Biochemist: The target is the very short patch repair endonuclease from Coriobacteriia, possibly just one domain of it.

Target sequence: MEVQAKNKSMQGNKRRDTKPELILRKMLRDAGYPGYRLQWKVPGRPDIAYPGRKIAVFINGCFWHRCPKCNLPIPKSNQEFWKAKFRRNVERDRKNTNELEALGWKVFVIWECELRQPEASGSIEYLFLKLGEEKDENP

Starting minibinder: DDDDGLNVEGMSPEDRALAIRWLKIVLKAANAYLRRLRAKLKRAEAAGSSRRYIRRIKRKIRKAKRLIKRITRKLRRLQQ

Co-folded model of the target and the binder:
């Protein structure tokens, strides 16, 4: 039993490592929105893009992008380095959003913590609702 | 049969619970979308909109209903 659990865990971790973005991508497909692109060449290179609809979705790690709900502590050692790095990340996020919006894109941010508790806020429900509306765009 | 990549038999209890929570959110959004489509249809009919436009709305309503049915079935399988 323990040997089987170890073997399954090792192999399962590689195949069963449920990265938050994989969860979101599967749910997008299940909801009828399978046409997303990854690594699309627009400001910020969003985790998920629908170029024809100009919809960009960023999945932000709570530590690196400073999720206001998680309020994760700054590492105690080398605090000036971390503070500067976080400031640059937040400023880059804002710049990318502004540039995308100037290009006519709608920008959605989903925090990593929200992928594990999708009902904790309305962000994910709102994304799926807006995807339905944008799919129905009339020329 | 194949439930579009949801393998209930190989799913950990934690992954199963998470999938259920996600599908409930997707279902809630799909129902809200269906309600908006039905309201849009009523307005289009009252305004005398073109037959083509009304048919397009009706087609989207049918697609939304099929999606809701599919998600409901997946939830039922996961909650057994």
């Amino acid at each position: 039993m323990e040997v089987q659990a170890k073997n399954k865990s090792m192999q399962g971790n590689k195949r069963r490592d449920t990265k938050p973005e994989l969860i979101l991508r599967k749910m997008l497909r299940d909801a009828g929105y399978p046409g997303y692109r990854l690594q699309w060449k627009v400001p910020g290179r969003p985790d998920i893009a629908y170029p024809g609809r100009k919809i960009a979705v960023f999945i932000n790690g709570c530590f690196w992008h400073r999720c206001p709900k998680c309020n994760l502590p700054i590492p105690k050692s080398n605090q000036e380095f971390w503070k500067a790095k976080f400031r640059r990340n937040v400023e880059r996020d804002r710049k990318n959003t502004n540039e995308l919006e100037a290009l006519g894109w709608k920008v959605f941010v989903i925090w990593e913590c929200e992928l594990r508790q999708p009902e904790a806020s309305g962000s994910i429900e709102y994304l799926f609702l807006k995807l339905g509306e944008e799919k129905d765009e009339n020329p | 049969d194949d439930d579009d990549g949801l393998n209930v038999e190989g799913m950990s209890p934690e992954d199963r619970a998470l999938a259920i929570r996600w599908l409930k959110i997707v279902l809630k959004a799909a129902n809200a979308y269906l309600r908006r489509l039905r309201a849009k249809l009523k307005r289009a009919e009252a305004a005398g909109s073109s037959r083509r436009y009304i048919r397009r709305i009706k087609r989207k309503i049918r697609k939304a209903k099929r999606l809701i049915k599919r998600i409901t079935r997946k939830l039922r399988r996961l909650q057994q």

Structural biologist: Every structure and outcome here is computed, and none has been checked by experiment.

Biochemist: What does A30→L/K65→I do to the binder in the first trial?

Structural biologist: It ranks higher and becomes the parent sequence. In the binder's first helix, L30 reaches target A31, which the alanine did not hold. Position 65, in the second helix, has no lasting contact either way. The added nonpolar contact may explain the gain, but the mutations are not tested separately.

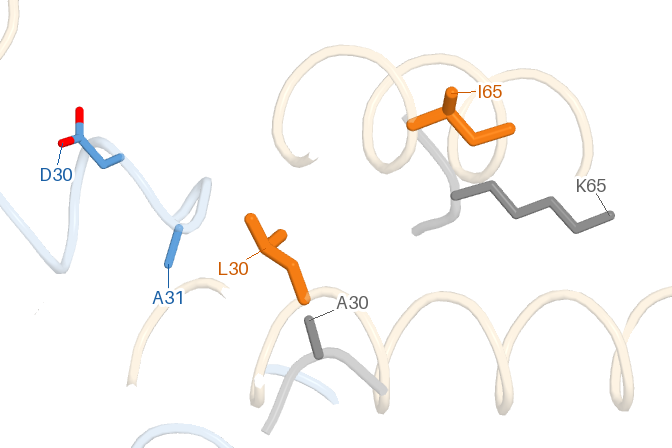
A30→L/K65→I near target D30 and A31, with old side chains gray, new ones orange and target residues blue. Only one of the repeated predictions is pictured each time, with dashes for its possible hydrogen bonds; some don't hold up in repeat predictions, and the text doesn't count them.

Biochemist: What about I25→L/V26→A, also in the first helix?

Structural biologist: Predicted binding is weaker. L25 keeps target P118 and F128, trading E119 for I124 and E125. V26 rests against target M27, A31 and F128, whereas alanine only grazes the last two. Underfilling that hydrophobic patch is a plausible cost.

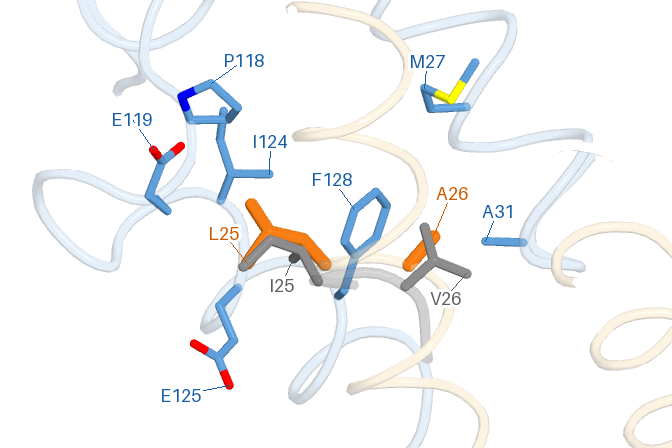
I25→L/V26→A with target M27, A31, P118, E119, I124, E125 and F128.

Biochemist: And L6→V/R36→L?

Structural biologist: The rank hardly moves, so the parent sequence stays. Binder loop residue 6 loses its faint contact with target K26 and M27. In the first helix, residue 36 goes from brushing target G132 and E133 to brushing L129. Neither seems to contribute much here.

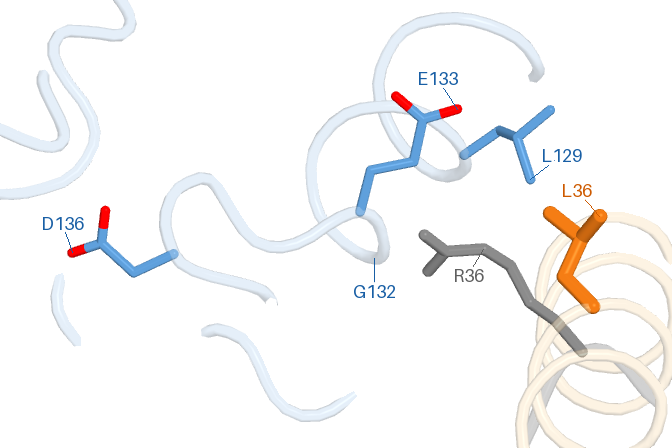
R36→L with target L129, G132, E133 and D136.

Biochemist: How does V26→L/Y53→V fare?

Structural biologist: It is far less likely to bind, by the model, which cannot place it reliably. Leucine may crowd the space that V26 fills between target M27, A31 and F128. However, the second helix also loses the Y53 ring that lies against target P139, so either mutation could be responsible.

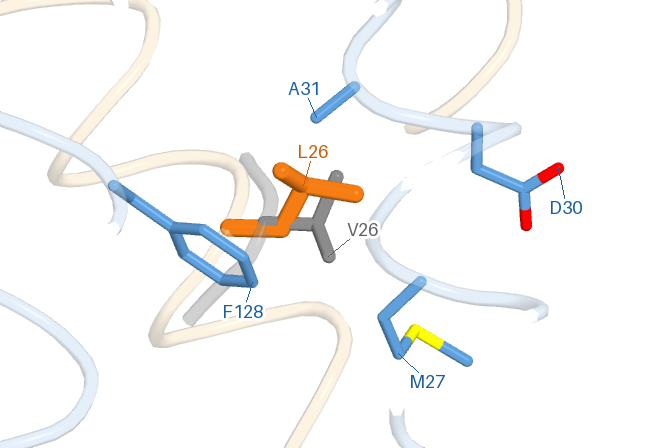
V26→L with target M27, D30, A31 and F128.

Biochemist: What happens with L30→Y alone?

Structural biologist: It ranks lower. Tyrosine keeps leucine's contact with target A31 and adds hydrogen bonds to that residue's backbone and to target Y33. But the binder shifts, and its I25 and V26 lose target F128 and M27, respectively. The larger ring seems to gain polar contacts at the expense of central packing.

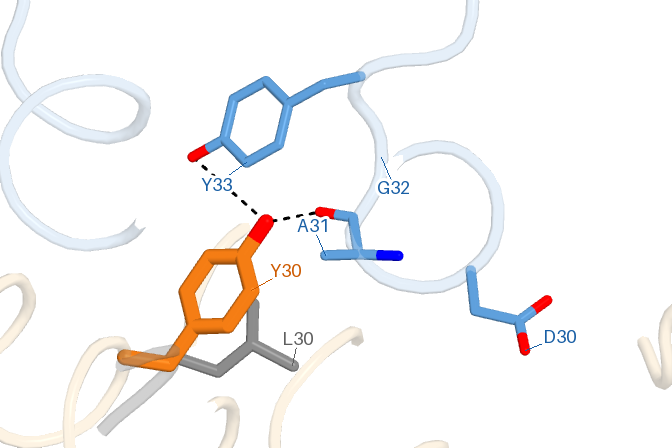
L30→Y with target D30, A31, G32 and Y33.

Biochemist: Next, W22→Q/A29→G?

Structural biologist: Predicted binding is much weaker, with no dependable placement. In the first helix, W22 covers target I23, L24, M27, L115, P118, I124 and F128, and hydrogen-bonds to the L115 backbone. A29 touches target F128. Polar glutamine may suit that greasy surface poorly, and glycine may loosen the helix.

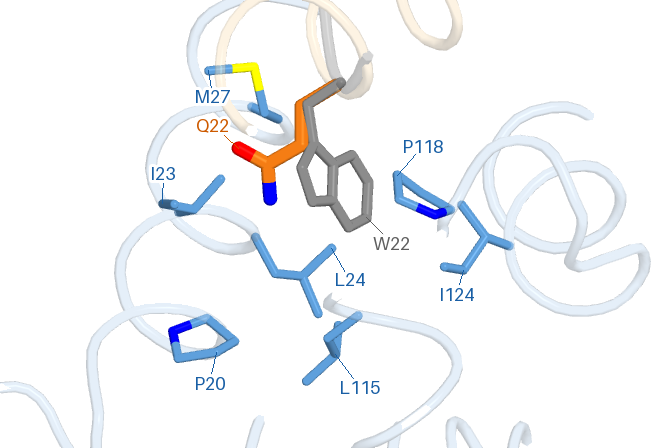
W22→Q laid onto the parent's pose, with target P20, I23, L24, M27, L115, P118 and I124.

Biochemist: What does G5→S do?

Structural biologist: Predicted binding is essentially unchanged, and the mutation is not kept. Glycine and serine both just skim target K26 from the binder's opening loop, which evidently has room for a small polar group.

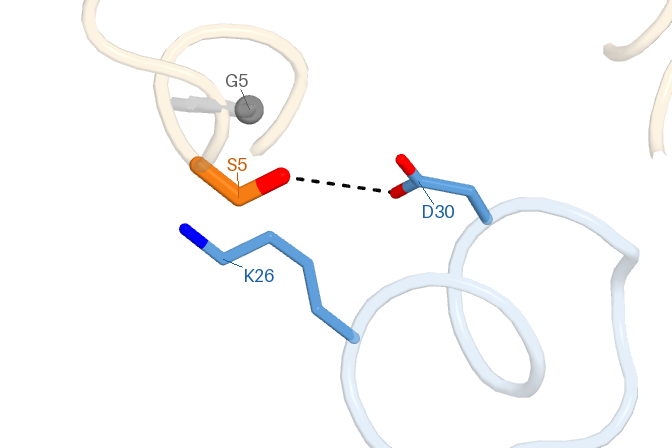
G5→S with target K26 and D30.

Biochemist: And G5→F/I25→E?

Structural biologist: That ranks far lower, and the complex is too uncertain to read. Binder I25 sits against target P118, E119 and F128, so glutamate would put a negative charge beside nonpolar rings and another acid. That is a likely penalty, though the bulky F5 could contribute.

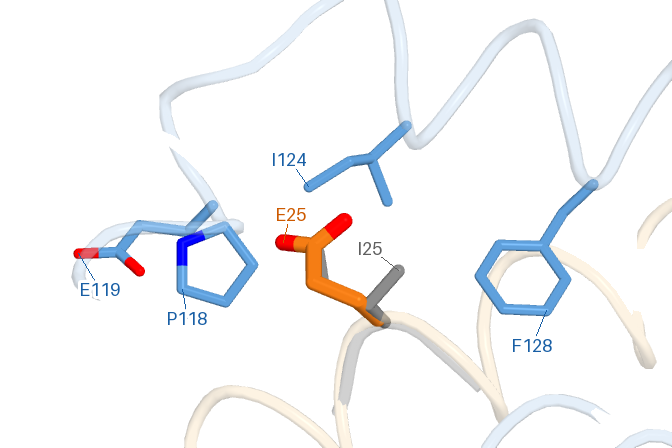
I25→E laid onto the parent's pose, with target P118, E119, I124 and F128.

Biochemist: How about G5→D/W22→R?

Structural biologist: By the model, it is much less likely to bind, and no clear arrangement emerges. Arginine would bring a charge into the hydrophobic patch that binder W22 covers, where burying it should be costly. The effect of D5 cannot be separated out.

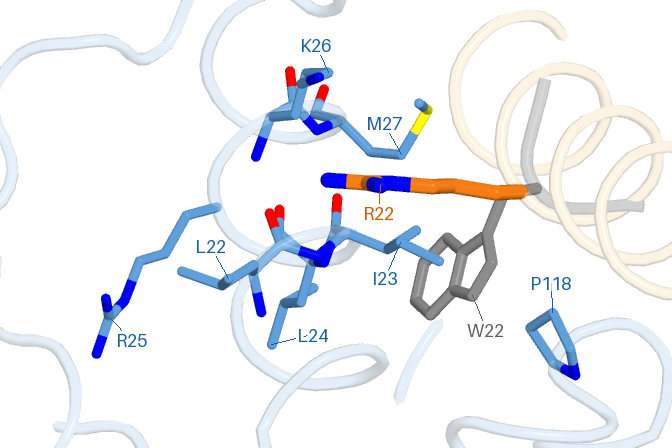
W22→R laid onto the parent's pose, with target L22, I23, L24, R25, K26, M27 and P118.

Biochemist: What comes of D15→R?

Structural biologist: It ranks far lower, without a trustworthy pose. D15, early in the binder's first helix, forms a salt bridge with target K19. Reversing the charge presumably turns attraction into repulsion, and here only one mutation is involved.

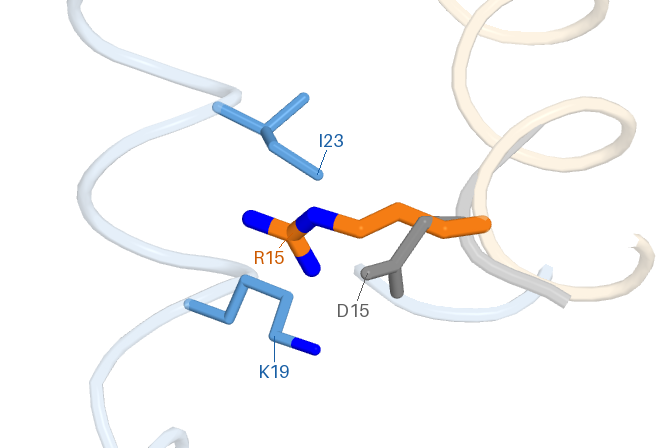
D15→R laid onto the parent's pose, with target K19 and I23.

Biochemist: And L6→F/R21→H/R36→G?

Structural biologist: Predicted binding is far weaker, and the binder's position is unresolved. Its R21, in the first helix, lies along target P118, hydrogen-bonds to the R116 backbone and forms a salt bridge with E119. Shorter, mostly neutral histidine would struggle to replace that. L6 and R36 touch only lightly, but added bulk or a glycine within the helix could also hurt.

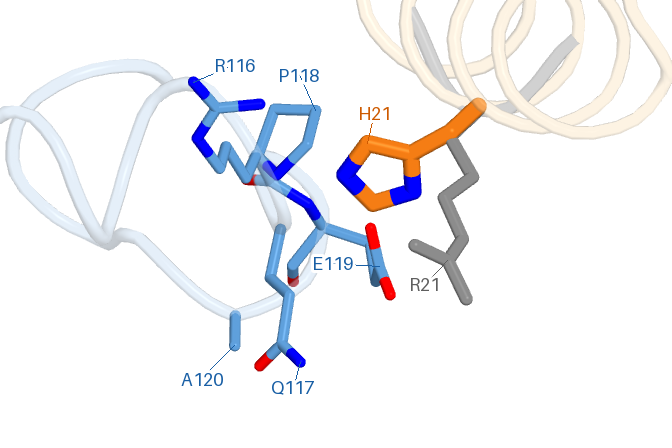
R21→H laid onto the parent's pose, with target R116, Q117, P118, E119 and A120.

Biochemist: What is the result of K28→Y?

Structural biologist: It is more likely to bind, by the model, and becomes the parent sequence. K28, in the first helix, forms a salt bridge with target E125. Tyrosine gives that up but still lies against E125 and extends to target L129. Covering that leucine appears to be worth more than an ion pair that water can compete for.

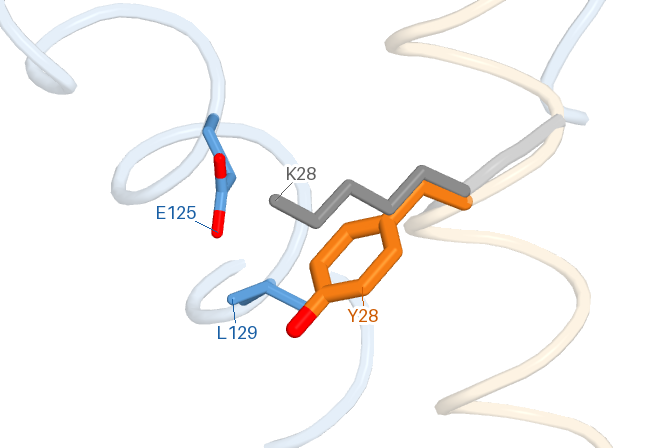
K28→Y with target E125 and L129.

Biochemist: What about W22→T/Y33→R/A39→R?

Structural biologist: Predicted binding is stronger, and all three carry forward. T22 keeps only target M27 and P118 from tryptophan's broad footprint, while binder I25 now reaches M27 too. Further along the first helix, residue 33 trades contact with target G132 for a salt bridge with D136, and binder L37 also meets D136. Residue 39 has no stable contact before or after. The new charge pair may offset the lost packing, though no mutation can be credited alone. Tryptophan is dispensable, at least in this combination.

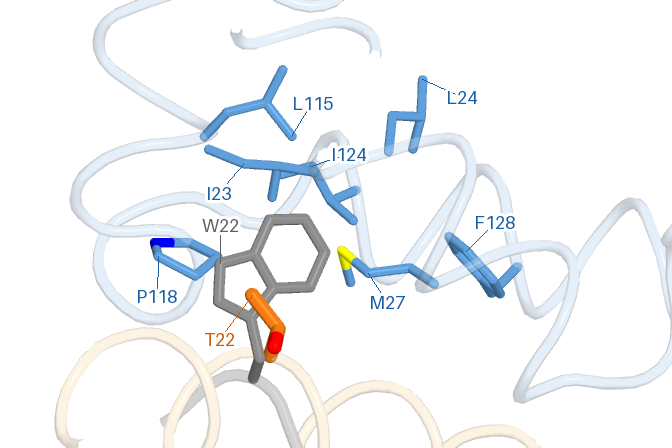
W22→T with target I23, L24, M27, L115, P118, I124 and F128.

Biochemist: How does I25→F/A29→V compare?

Structural biologist: It ranks about level and is not adopted. F25 adds target I124 and F128 to isoleucine's M27, P118 and E125, while V29 touches F128 as alanine does. Meanwhile, binder R21 loses its salt bridge with target E119, so gains and losses may cancel.

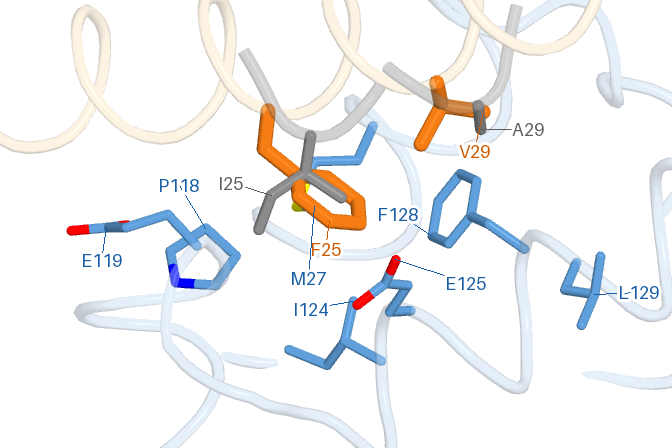
I25→F/A29→V with target M27, P118, E119, I124, E125, F128 and L129.

Biochemist: And R33→L/L37→V/R56→A?

Structural biologist: It ranks much lower. The binder shifts, and all three positions lose their partners: target D136 for residues 33 and 37, and target P139 for residue 56 in the second helix. Binder L18 and T22 also leave target P118, suggesting that releasing one end unsettles the whole first helix.

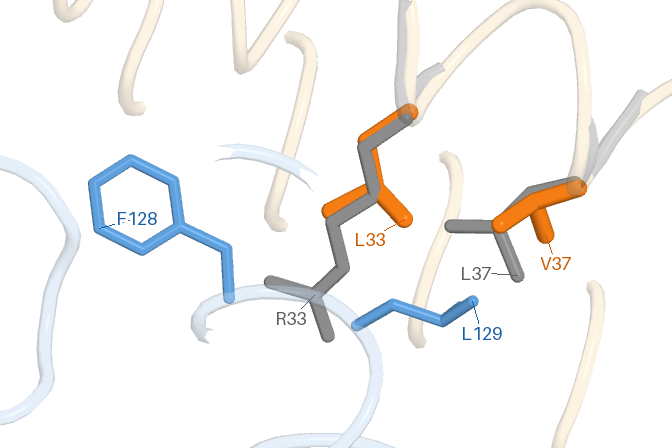
R33→L/L37→V, with the old binder laid onto the new pose, near target F128 and L129.

Biochemist: What does D15→K/R33→W/L37→F give?

Structural biologist: A design far less likely to bind, by the model, with no credible docking. Bulky rings replace two binder residues that meet target D136, removing the charge that R33 pairs with it. D15 now only grazes target T18, but lysine repeats the earlier charge reversal. Either change could matter.

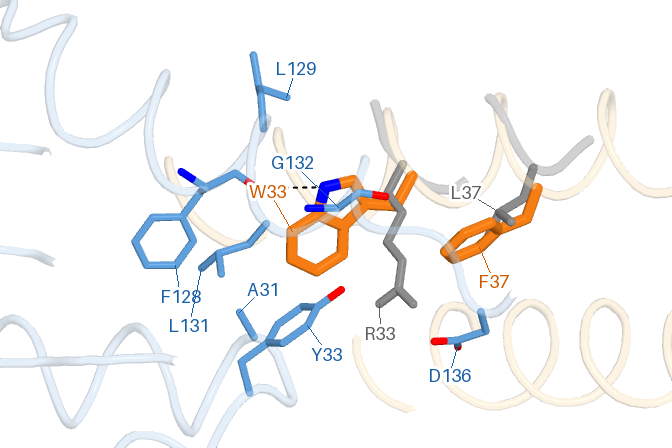
R33→W/L37→F with target A31, Y33, F128, L129, L131, G132 and D136.

Biochemist: How about L18→F?

Structural biologist: Predicted binding is weaker. In the first helix, phenylalanine keeps leucine's contacts with target I23, R116 and P118 and adds L115, but binder T22 loses P118. The ring may displace its neighbor, although the contacts do not fully explain the drop.

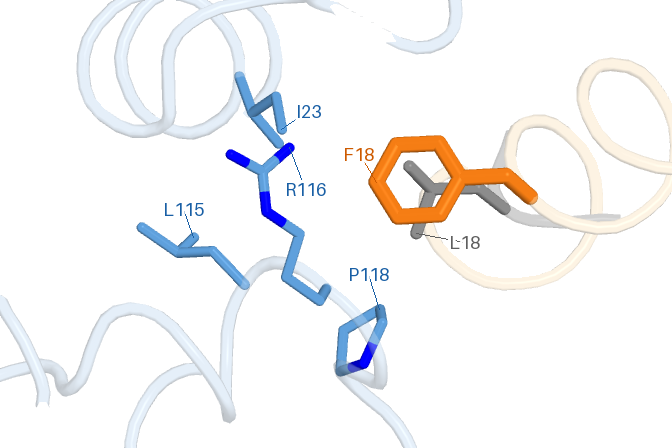
L18→F with target I23, L115, R116 and P118.

Biochemist: And R56→A by itself?

Structural biologist: The rank is about the same, so the parent sequence stands. Alanine loses arginine's packing and backbone hydrogen bond with target P139, while binder Y53 picks up contact there. This suggests that the large drop with R33→L/L37→V/R56→A comes mainly from positions 33 and 37.

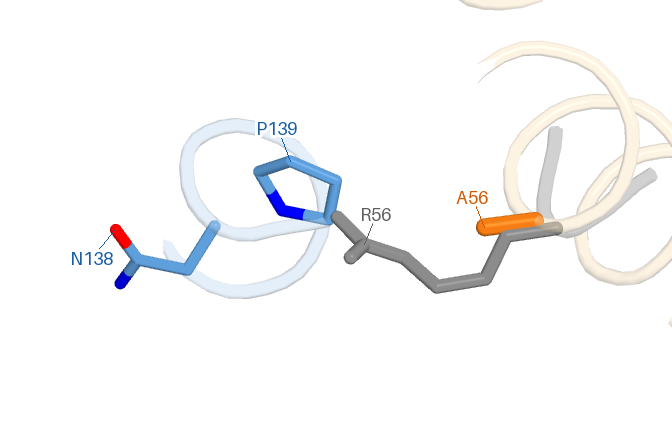
R56→A with target N138 and P139.

Biochemist: Which design is best overall?

Structural biologist: The one carrying W22→T/K28→Y/A30→L/Y33→R/A39→R/K65→I. It ranks far higher than the start, and its interface is confidently predicted.

Final sequence: DDDDGLNVEGMSPEDRALAIRTLKIVLYALNARLRRLRRKLKRAEAAGSSRRYIRRIKRKIRKAIRLIKRITRKLRRLQQ

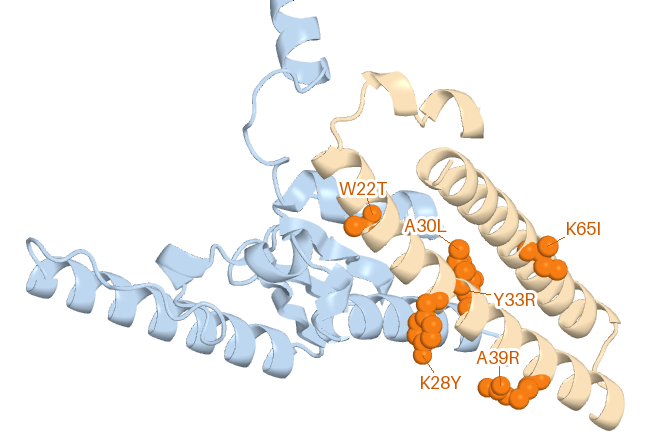
The whole final complex, with the target pale blue, the binder pale orange and side chains that differ from the start as orange spheres.

Biochemist: So what does this target want from a binder?

Structural biologist: The predictions favor a helix with a mostly nonpolar middle and charged partners toward its ends. Binder L18, T22, I25, V26 and A29 cover target I23, M27, A31, P118 and F128, while aromatic Y28 reaches target E125 and L129. At one end, binder R21 pairs with target E119. At the other, binder R33 and R36 pair with target D136, with L37 alongside. The second helix adds K74 against target D30.

The predictions disfavor a positive charge at binder position 15 and aromatic rings at 18 or 30. With less certainty, since these come in combinations, they argue against charges at 22 or 25, resizing V26, and replacing R21 or the R33 and L37 pair. Extra contacts appear to help only when the rest of the helix stays seated.